Nanobody swaps at a small, alanine-rich helical site on a putative pterin dehydratase

The target is a putative pterin-4-alpha-carbinolamine dehydratase from Pseudomonadota, and the site poses an awkward chemical problem. One helical stretch offers mostly alanines (Ala11, Ala12, Ala14, Ala15) with Leu13, bounded by Asp8 and Ser16. These side chains are small, so a binder finds little to grip except shallow surface and exposed backbone. Beside it lies a second, far more polar helical stretch with Glu83, Thr84, His87, Asp90 and Arg94. A good binder must fit closely against the first and satisfy the charges of the second. The structures and binding outcomes described here all came from a prediction model, and none was measured in a laboratory.

Target sequence: MLELLSTDARAALAASGWAPTAGRDAIRKRYQFADFNAAFSFMTRVALKAELMNHHPEWSNSWNVVDITLSTHDANGLTSHDETLAHFIDKAARIAN

The binder is a nanobody, numbered sequentially along the chain shown. In the starting design, Tyr33 (CDR1) lay against Ala15 and Ser16, while Leu47 (framework) and Ala50 (CDR2) covered the alanines nearby. The side chains of Tyr37 (framework) and Asn59 (CDR2) hydrogen-bonded to the backbone of Ala11 and Ala15. From CDR3, Trp101 and Tyr108 reached the polar helix, and Ile110 met Asp8, which also hydrogen-bonded with framework Trp112.

Starting binder sequence: QVQLVESGGGVVQAGGSLRLSCAASGSIDNIDYMAWYRQAPGNVRRLVAAINVDDGQTNYEDSVRGRFTISRDNAENTVSLQMNSLKPEDTAIYYCNVHRWNDVLLRYKISWGQGTQVTVSS

Computed backbone of the complex, before any changes:
Amino acid sequence: MLELLSTDARAALAASGWAPTAGRDAIRKRYQFADFNAAFSFMTRVALKAELMNHHPEWSNSWNVVDITLSTHDANGLTSHDETLAHFIDKAARIAN
Amino acid sequence: QVQLVESGGGVVQAGGSLRLSCAASGSIDNIDYMAWYRQAPGNVRRLVAAINVDDGQTNYEDSVRGRFTISRDNAENTVSLQMNSLKPEDTAIYYCNVHRWNDVLLRYKISWGQGTQVTVSS
């Protein structure tokens, strides 16, 4: 069983722009791209990483905007899987621009 | 390792201003973010503002947006927080931190300052 993230790990995610959500232990970030092609390409890169990790985001896309929420349901909160995927997502977003 | 020295805290009347500073030294070449957090009595430590060292992108807590400004001086490795229009609810210990991603351990590495008290009286 994975342990919940430390206060330090949570601080790092917050500084990276991931905001805690209300009602449960999860983090959320909104990304905006130049167009739909950029947003979809970004989502495709994230989807491949998520499948490799067997850890998947809750997300939505509207044209050039992608909203992503991360949590580990089996742990009822944030774990190292969320931390690792959040970092990858931020890296992928930088490349897609 | 990174050493952080905070300064600028104190007691101020509501509506006033303070400027916090945090000087970083040591192994500073690989820092990704510099940030300010605060902890009010009886509450958890929460993000106030952060700045990305590479591209300068900033993030702010909603309650301070428009009143507080985070900035970084690359030449002096200093991050500052200009706090205007202060309210009693801004009373807290303010902590500076820095962090980076470690590709071997697959986690963020973080360093905290000692904290500086800000007290806003009516």

The first mutant carried Trp101→Ser/Ile110→Asn, both in CDR3. It was predicted to diminish binding greatly, so the starting design remained the running best. Trp101 had covered Glu83, Thr84 and His87 and hydrogen-bonded to His87, while Ile110 had rested on Asp8. The model could not place either replacement reliably. Both swaps exchanged a large or greasy side chain for a small polar one, and lost contact area is the likely reason, though the two effects cannot be separated.

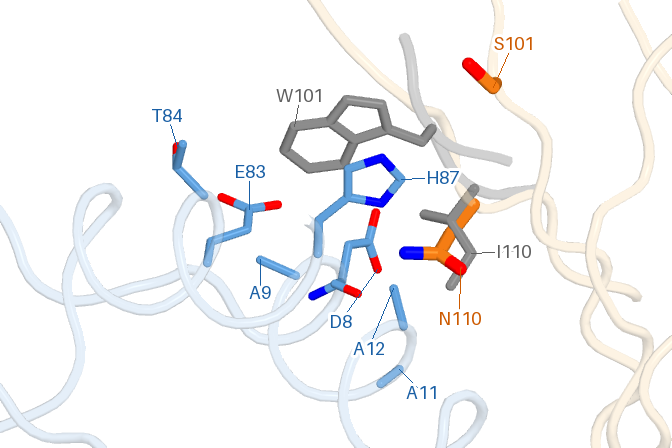
Trp101→Ser/Ile110→Asn laid onto the earlier design's pose, with the old side chains gray, the new ones orange and target residues including Asp8, Glu83 and His87 blue. Throughout, dashed lines are the polar contacts of just the one model drawn; the description keeps to bonds found in a majority of the models.

Next came Tyr33→Leu/Tyr108→His, in CDR1 and CDR3. This mutant was expected to reduce affinity by a wide margin and was dropped. Tyr33 had sat on Ala15 and Ser16; Tyr108 had spanned Ala12, Leu13, Glu83 and His87, with its backbone hydrogen-bonded to Glu83. Neither new residue had a dependable position in the model. Both swaps gave up a large aromatic phenol, which probably cost surface contact, but the pair does not show which loss mattered more.

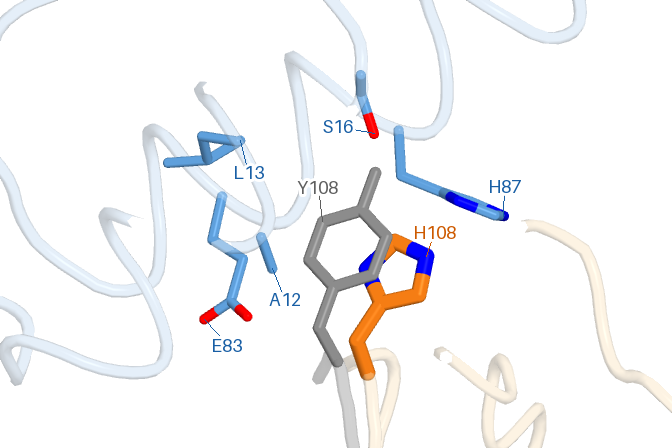
Tyr108→His near the target's Ala12, Leu13, Ser16, Glu83 and His87.

The His99→Asn/Arg107→His mutant changed two CDR3 positions. It was predicted to boost binding and became the running best. His99 had touched Ala12 and Ala15; Asn99 kept only Ala12. Arg107 had merely grazed Glu83, whereas His107 hydrogen-bonded to it and lay against it. The new polar contact with an acidic residue may have helped, but the swaps arrived together, so neither can claim the gain.

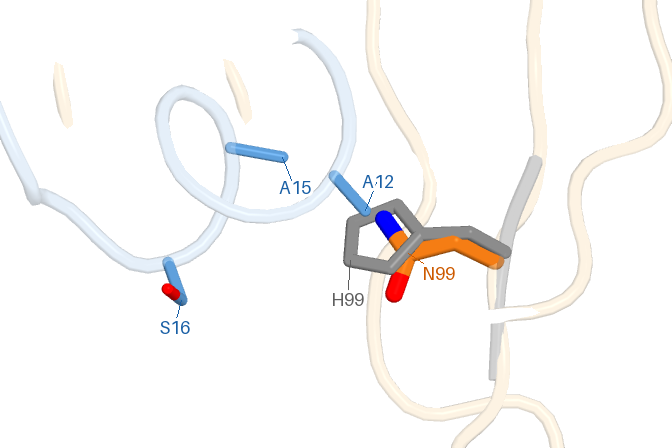
His99→Asn beside the target's Ala12, Ala15 and Ser16.

Asn52→His/Gln57→Glu followed, both in CDR2 and both built on the running best. The pair was expected to enhance affinity and was carried forward. Asn52 had made only marginal contact with Arg94, and Gln57 had no lasting contact with the target. In the mutant, His52 hydrogen-bonded to Arg94 and lay against it, while Glu57 formed a salt bridge with the same residue. Negative charge facing a positive arginine is a natural explanation, with the share of each swap unresolved.

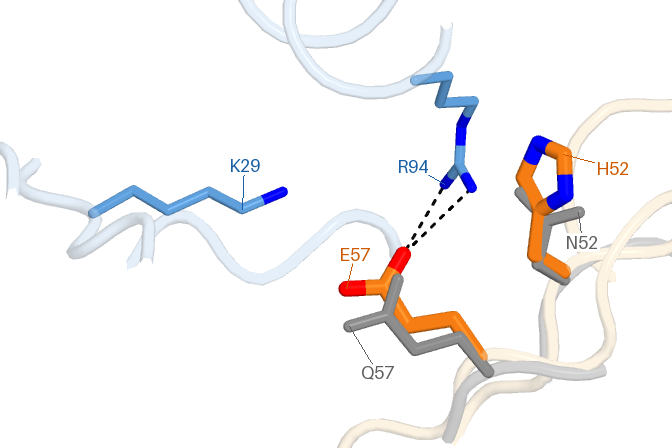
Asn52→His/Gln57→Glu around the target's Lys29 and Arg94.

At CDR3 position 110, the swap was Ile110→Leu, made alone. It was predicted to boost binding, and Leu110 entered the running best. Ile110 had by then rested on Asp8, Ala11 and Ala12; Leu110 kept Asp8 and Ala12 but not Ala11. The two side chains are equally greasy and differ only in branching, so a better fit is possible, but the listed contacts do not explain the improvement.

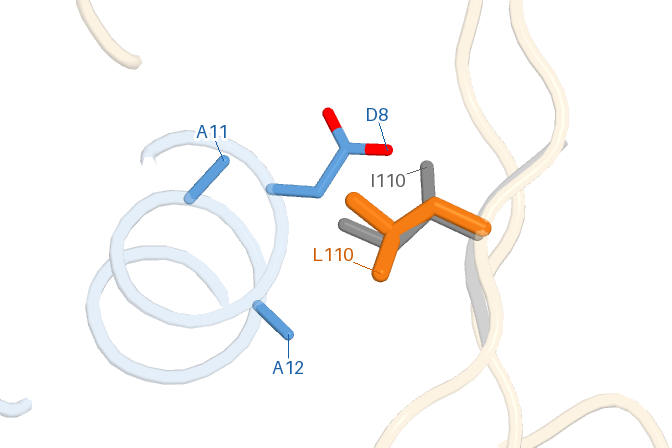
Ile110→Leu against the target's Asp8, Ala11 and Ala12.

The following mutant combined Asp32→Glu in CDR1 with His107→Arg/Lys109→Glu in CDR3. It was expected to enhance affinity and became the running best. Asp32 had made no stable contact, while the longer Glu32 hydrogen-bonded to His87. At 107, the hydrogen bond to Glu83 disappeared and Arg107 only brushed that residue. Position 109 had no lasting target contact before or after. The bond to His87 may have outweighed the loss at 107, though no single swap was isolated.

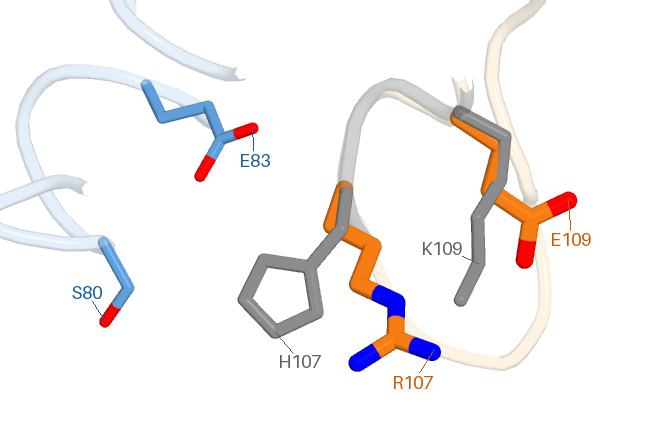
His107→Arg/Lys109→Glu near the target's Ser80 and Glu83.

Glu32→Leu/Asp55→Glu/Leu110→Tyr touched CDR1, CDR2 and CDR3 at once. Binding was predicted to diminish greatly, and the running best stood. Before the change, Glu32 hydrogen-bonded to His87, Asp55 held a salt bridge with Arg94, and Leu110 covered Asp8 and Ala12. The model settled on no trustworthy placement for the new residues. Leu32 cannot replace the polar contact, and Tyr110 is much bulkier than leucine; either could have contributed, and the trio leaves the cause open.

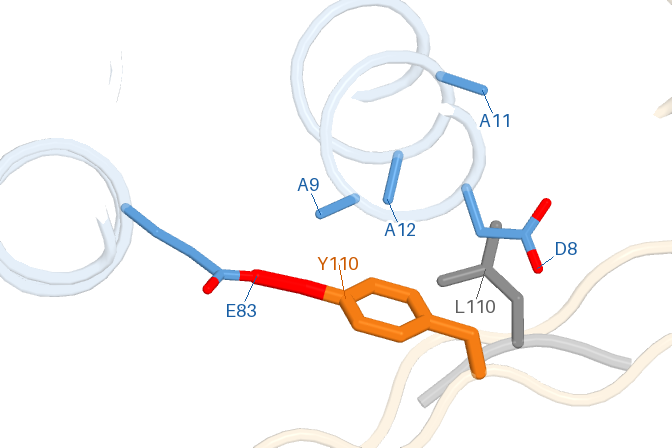
Leu110→Tyr near the target's Asp8, Ala9, Ala11, Ala12 and Glu83.

Tyr33→Phe, a lone swap in CDR1, removed just a hydroxyl group. Predicted affinity was essentially unchanged, and the running best kept Tyr33. Tyrosine had covered Ala15 and Ser16 and hydrogen-bonded to Arg94; phenylalanine kept the first contact and lost the second. The hydroxyl seems dispensable here, perhaps because His52, Asp55 and Glu57 already engaged Arg94.

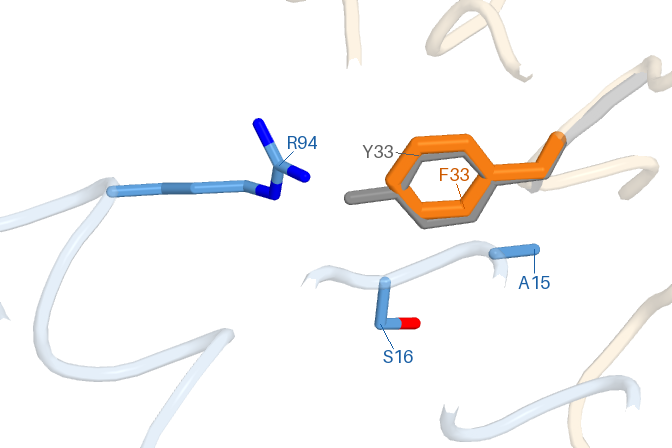
Tyr33→Phe beside the target's Ala15, Ser16 and Arg94.

The mutant His52→Tyr/Glu57→Val/Tyr108→Phe paired two CDR2 swaps with one in CDR3. It was expected to reduce affinity greatly and was not kept. His52 and Glu57 had both engaged Arg94, and Tyr108 had covered Ala12, Leu13, Glu83 and His87. None of the replacements could be placed with confidence. Val57 has no charge to offer Arg94, a plausible part of the loss, but the separate effects remain unknown.

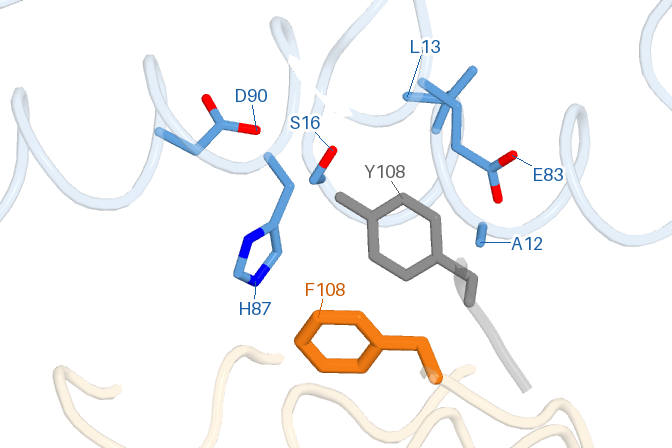
Tyr108→Phe laid onto the earlier design's pose, with the target's Ala12, Leu13, Ser16, Glu83, His87 and Asp90.

Tyr33→Ile was again a single change in CDR1. It was predicted to diminish binding greatly, leaving the running best in place. Ile33 still touched Ala15 and Ser16 but lost the hydrogen bond to Arg94. Elsewhere, Leu47 let go of Ala14 and Trp112 of Ala11, while Tyr108 gained a hydrogen bond to Ser16. Phenylalanine had lost the same Arg94 bond without harm, so the missing aromatic ring is the likelier cause.

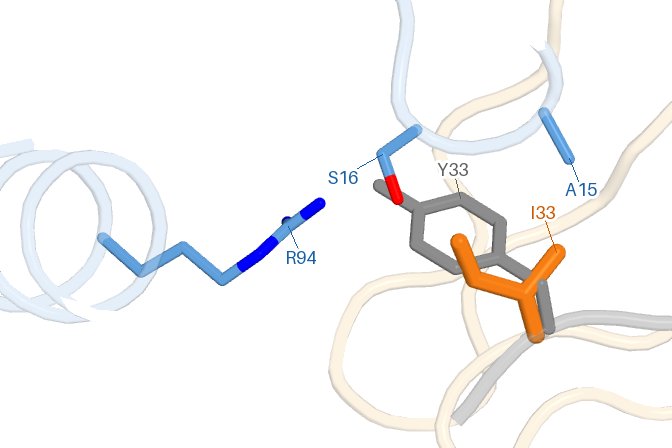
Tyr33→Ile beside the target's Ala15, Ser16 and Arg94.

In CDR2, Asn59→Thr was tested alone. The swap was expected to reduce affinity by a large amount and was rejected. The Asn59 side chain had hydrogen-bonded to the backbone of Ala15; Thr59 made no lasting contact with the target. Threonine is shorter and lacks the amide group, so it probably could not replace that bond. Where the target shows mostly methyl groups, a bond to its backbone is a valuable polar anchor.

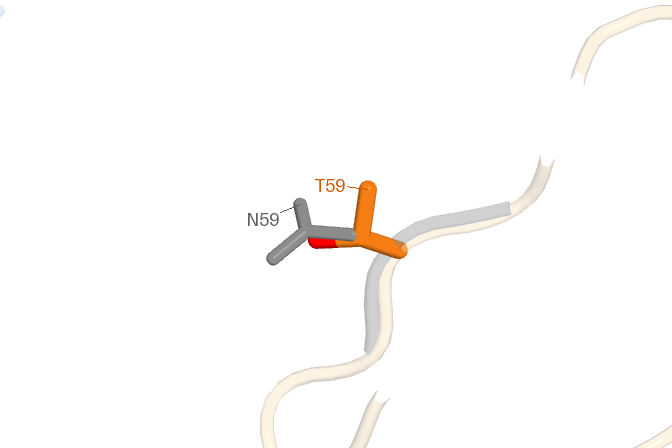
Asn59→Thr, with the old binder laid onto the new pose and no target residue close enough to be drawn.

Tyr33→Glu put a negative charge at the CDR1 position. Binding was predicted to fall sharply, and Tyr33 stayed. Glu33 had only faint contact with Ala15 and no bond to Arg94. Tyr37 lost its contacts with Ala11, and Leu47 came away from Ala14. New contacts appeared from Asn99 to the Ala12 backbone, Tyr108 to Ser16 and Leu110 to Ala11, without rescuing the prediction. A charged side chain probably suits this alanine surface poorly.

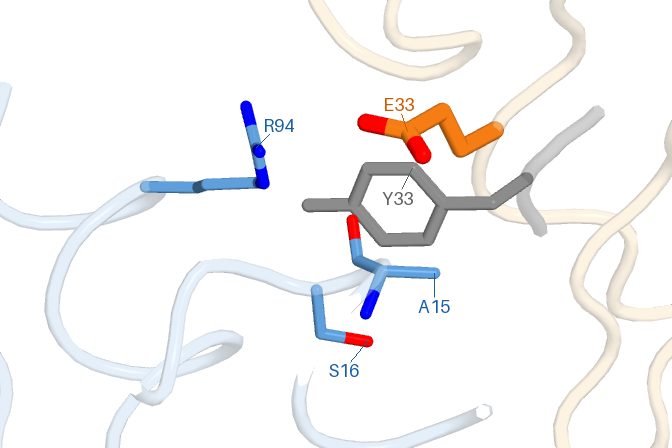
Tyr33→Glu near the target's Ala15, Ser16 and Arg94.

Tyr33→Phe/Leu110→Thr joined a CDR1 swap to one in CDR3. The mutant was expected to reduce affinity, though not drastically, and the running best was retained. Phe33 kept Ala15 and Ser16 and lost the Arg94 bond, just as it had alone. Thr110 gained a hydrogen bond to Asp8 but gave up Ala12. Since Phe33 by itself had been neutral, the smaller, more polar Thr110 is the probable source of the loss.

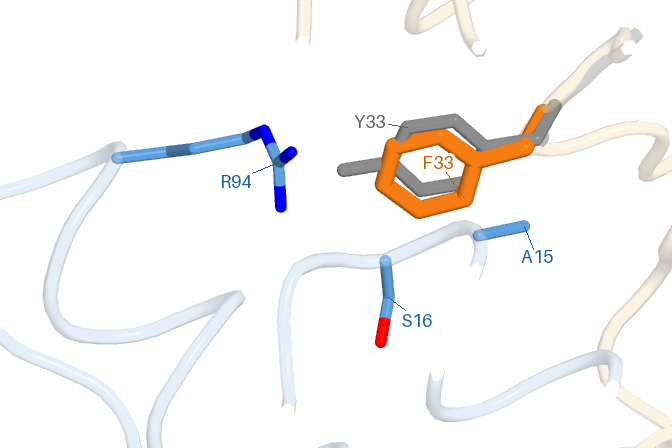
Tyr33→Phe beside the target's Ala15, Ser16 and Arg94.

Trp101→Arg was a single CDR3 swap on the polar side of the site. It was predicted to diminish binding greatly and was discarded. Trp101 had covered Glu83, Thr84 and His87, whereas the model found no reliable position for Arg101. An arginine might have been thought to suit Glu83, yet its charge evidently did not make up for the tryptophan; the loss of a broad aromatic surface is the likely reason.

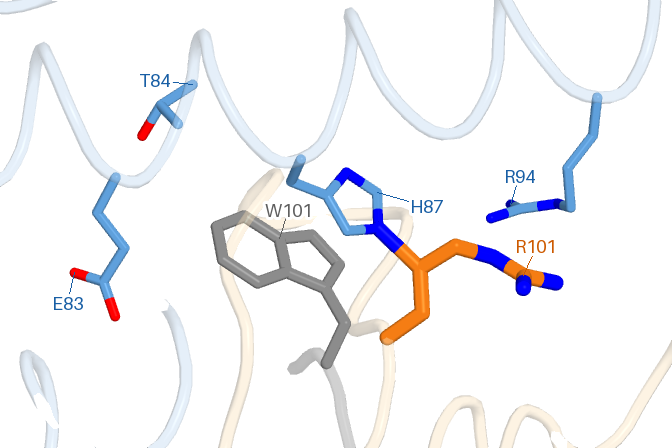
Trp101→Arg near the target's Glu83, Thr84, His87 and Arg94.

Glu57→Gln, alone in CDR2, removed a charge while nearly preserving size. The predicted affinity held steady, and the running best kept Glu57. The salt bridge with Arg94 was gone, leaving only slight contact. His52 and Asp55 probably compensated, since both also engaged Arg94 in the running best.

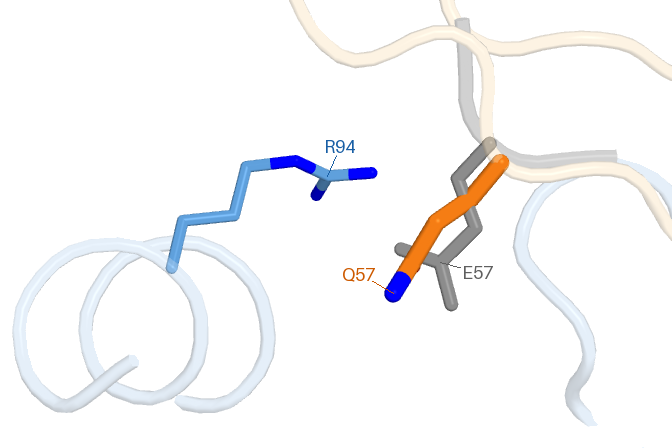
Glu57→Gln beside the target's Arg94.

The next mutant was Tyr33→Gln/Leu106→Lys, in CDR1 and CDR3. It was expected to reduce affinity greatly, so neither swap was adopted. The Gln33 side chain hydrogen-bonded to the Ala15 backbone but lost the tyrosine's other contacts. Tyr37 again separated from Ala11, and Leu47 from Ala14. Asp54 gained a salt bridge with the target's Lys91, and Asn99 gained hydrogen bonds to Ser16 and the Ala12 backbone. Position 106 had the same slight contact with Glu83 and Thr84 in both versions, so losing the ring at 33 is the stronger suspect, though not a proven one.

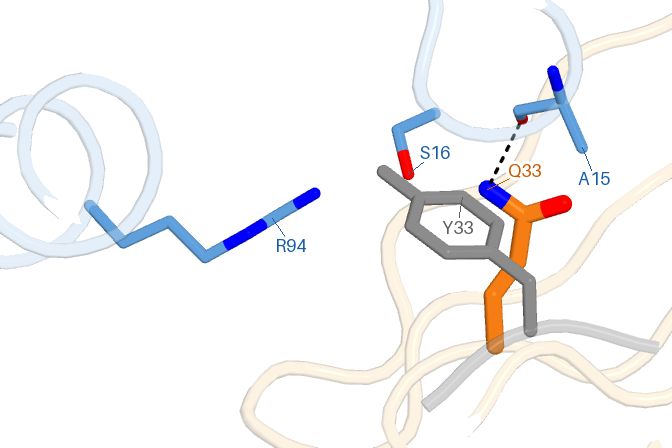
Tyr33→Gln near the target's Ala15, Ser16 and Arg94.

Tyr33→Arg/Asp55→Asn/Tyr108→Thr altered all three CDRs. A large drop in binding was predicted, and the running best was unchanged. The swaps removed two aromatic rings and the acid that paired with Arg94, and the model offered no credible placement for the new side chains. Arg33 also brought positive charge to a site that already holds Arg94. Any of these could have hurt, and their shares cannot be divided.

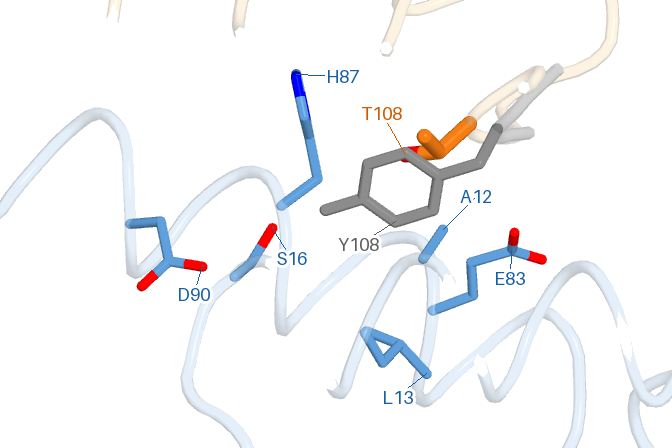
Tyr108→Thr near the target's Ala12, Leu13, Ser16, Glu83, His87 and Asp90.

Tyr33→Phe/Asn99→Arg followed, in CDR1 and CDR3. This mutant was expected to reduce affinity greatly and was set aside. Asn99 had rested on Ala12, and neither new residue could be positioned dependably. Phe33 had been neutral alone, so suspicion falls on Arg99, whose long charged side chain is a poor match for a small alanine.

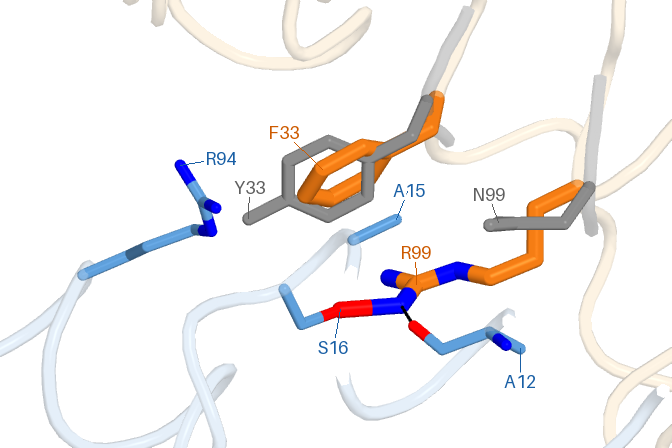
Tyr33→Phe/Asn99→Arg near the target's Ala12, Ala15, Ser16 and Arg94.

His52→Glu/Asp55→Ser/Arg107→Tyr changed two CDR2 positions and one in CDR3. The mutant was predicted to diminish binding greatly, and the running best held. Glu52 formed a salt bridge with Arg94, but Ser55 made no lasting contact and Glu57 lost its own salt bridge. Position 107 only skimmed Glu83 in either form. Moving the acid to 52 apparently did not replace the earlier arrangement around Arg94, though the combined swaps prevent a firm assignment.

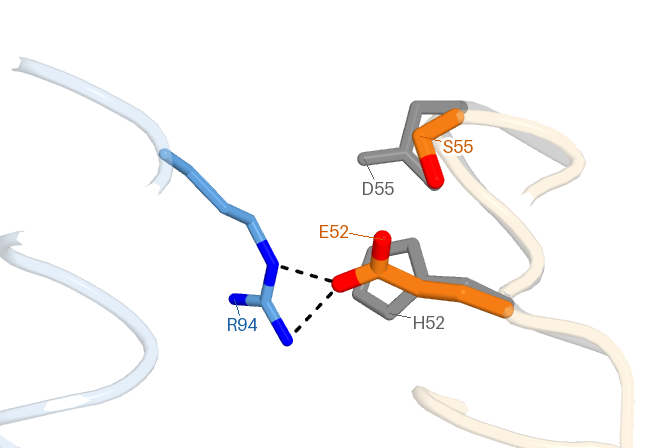
His52→Glu/Asp55→Ser around the target's Arg94.

The overall best was therefore the mutant that brought in Glu32, Arg107 and Glu109 on top of the earlier gains. Relative to the start it carries Asp32→Glu/Asn52→His/Gln57→Glu/His99→Asn/Lys109→Glu/Ile110→Leu, with position 107 back to its original arginine. It is predicted to bind far more strongly than the starting design.

Best binder sequence: QVQLVESGGGVVQAGGSLRLSCAASGSIDNIEYMAWYRQAPGNVRRLVAAIHVDDGETNYEDSVRGRFTISRDNAENTVSLQMNSLKPEDTAIYYCNVNRWNDVLLRYELSWGQGTQVTVSS

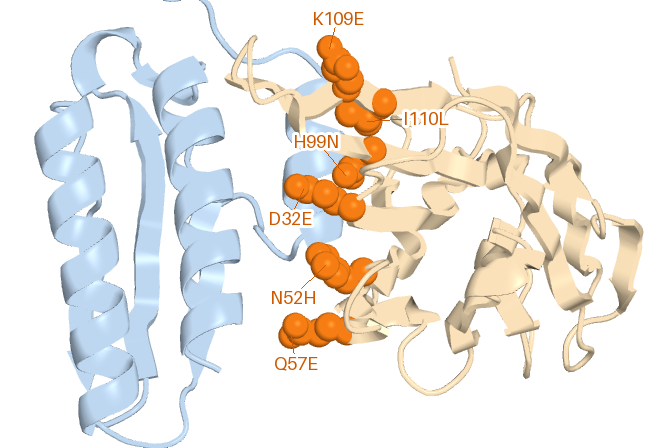
The whole final complex, with the target pale blue, the binder pale orange and the side chains that differ from the start shown as orange spheres.

For this target, the predictions favor a binder that lays aromatic and greasy side chains over the alanines and places polar groups only where they have a partner. Position 33 calls for an aromatic ring: tyrosine and phenylalanine were equivalent, isoleucine and glutamate failed alone, and leucine, glutamine and arginine failed in company. Asn59 is best kept for its bond to the Ala15 backbone, since threonine lost it. Trp101 should stay large and aromatic; arginine failed alone, and serine failed in a pair. Tyr108 also looks worth keeping, but its histidine, phenylalanine and threonine replacements were never tested alone.

At 110, leucine was favored over isoleucine, while threonine and tyrosine appeared only in weaker combinations. At 99, a small polar asparagine is acceptable and arginine is best avoided, although neither was isolated. Around Arg94, the predictions favor His52 with acids at 55 and 57. That cluster has some slack, because Gln57 cost nothing by itself, but mutants disturbing several of its members fared badly. Glu32, with its bond to His87, is a reasonable choice whose own contribution remains untested. The swaps to be most wary of are those that put charge against the alanines or trade a broad aromatic surface for a single new polar contact.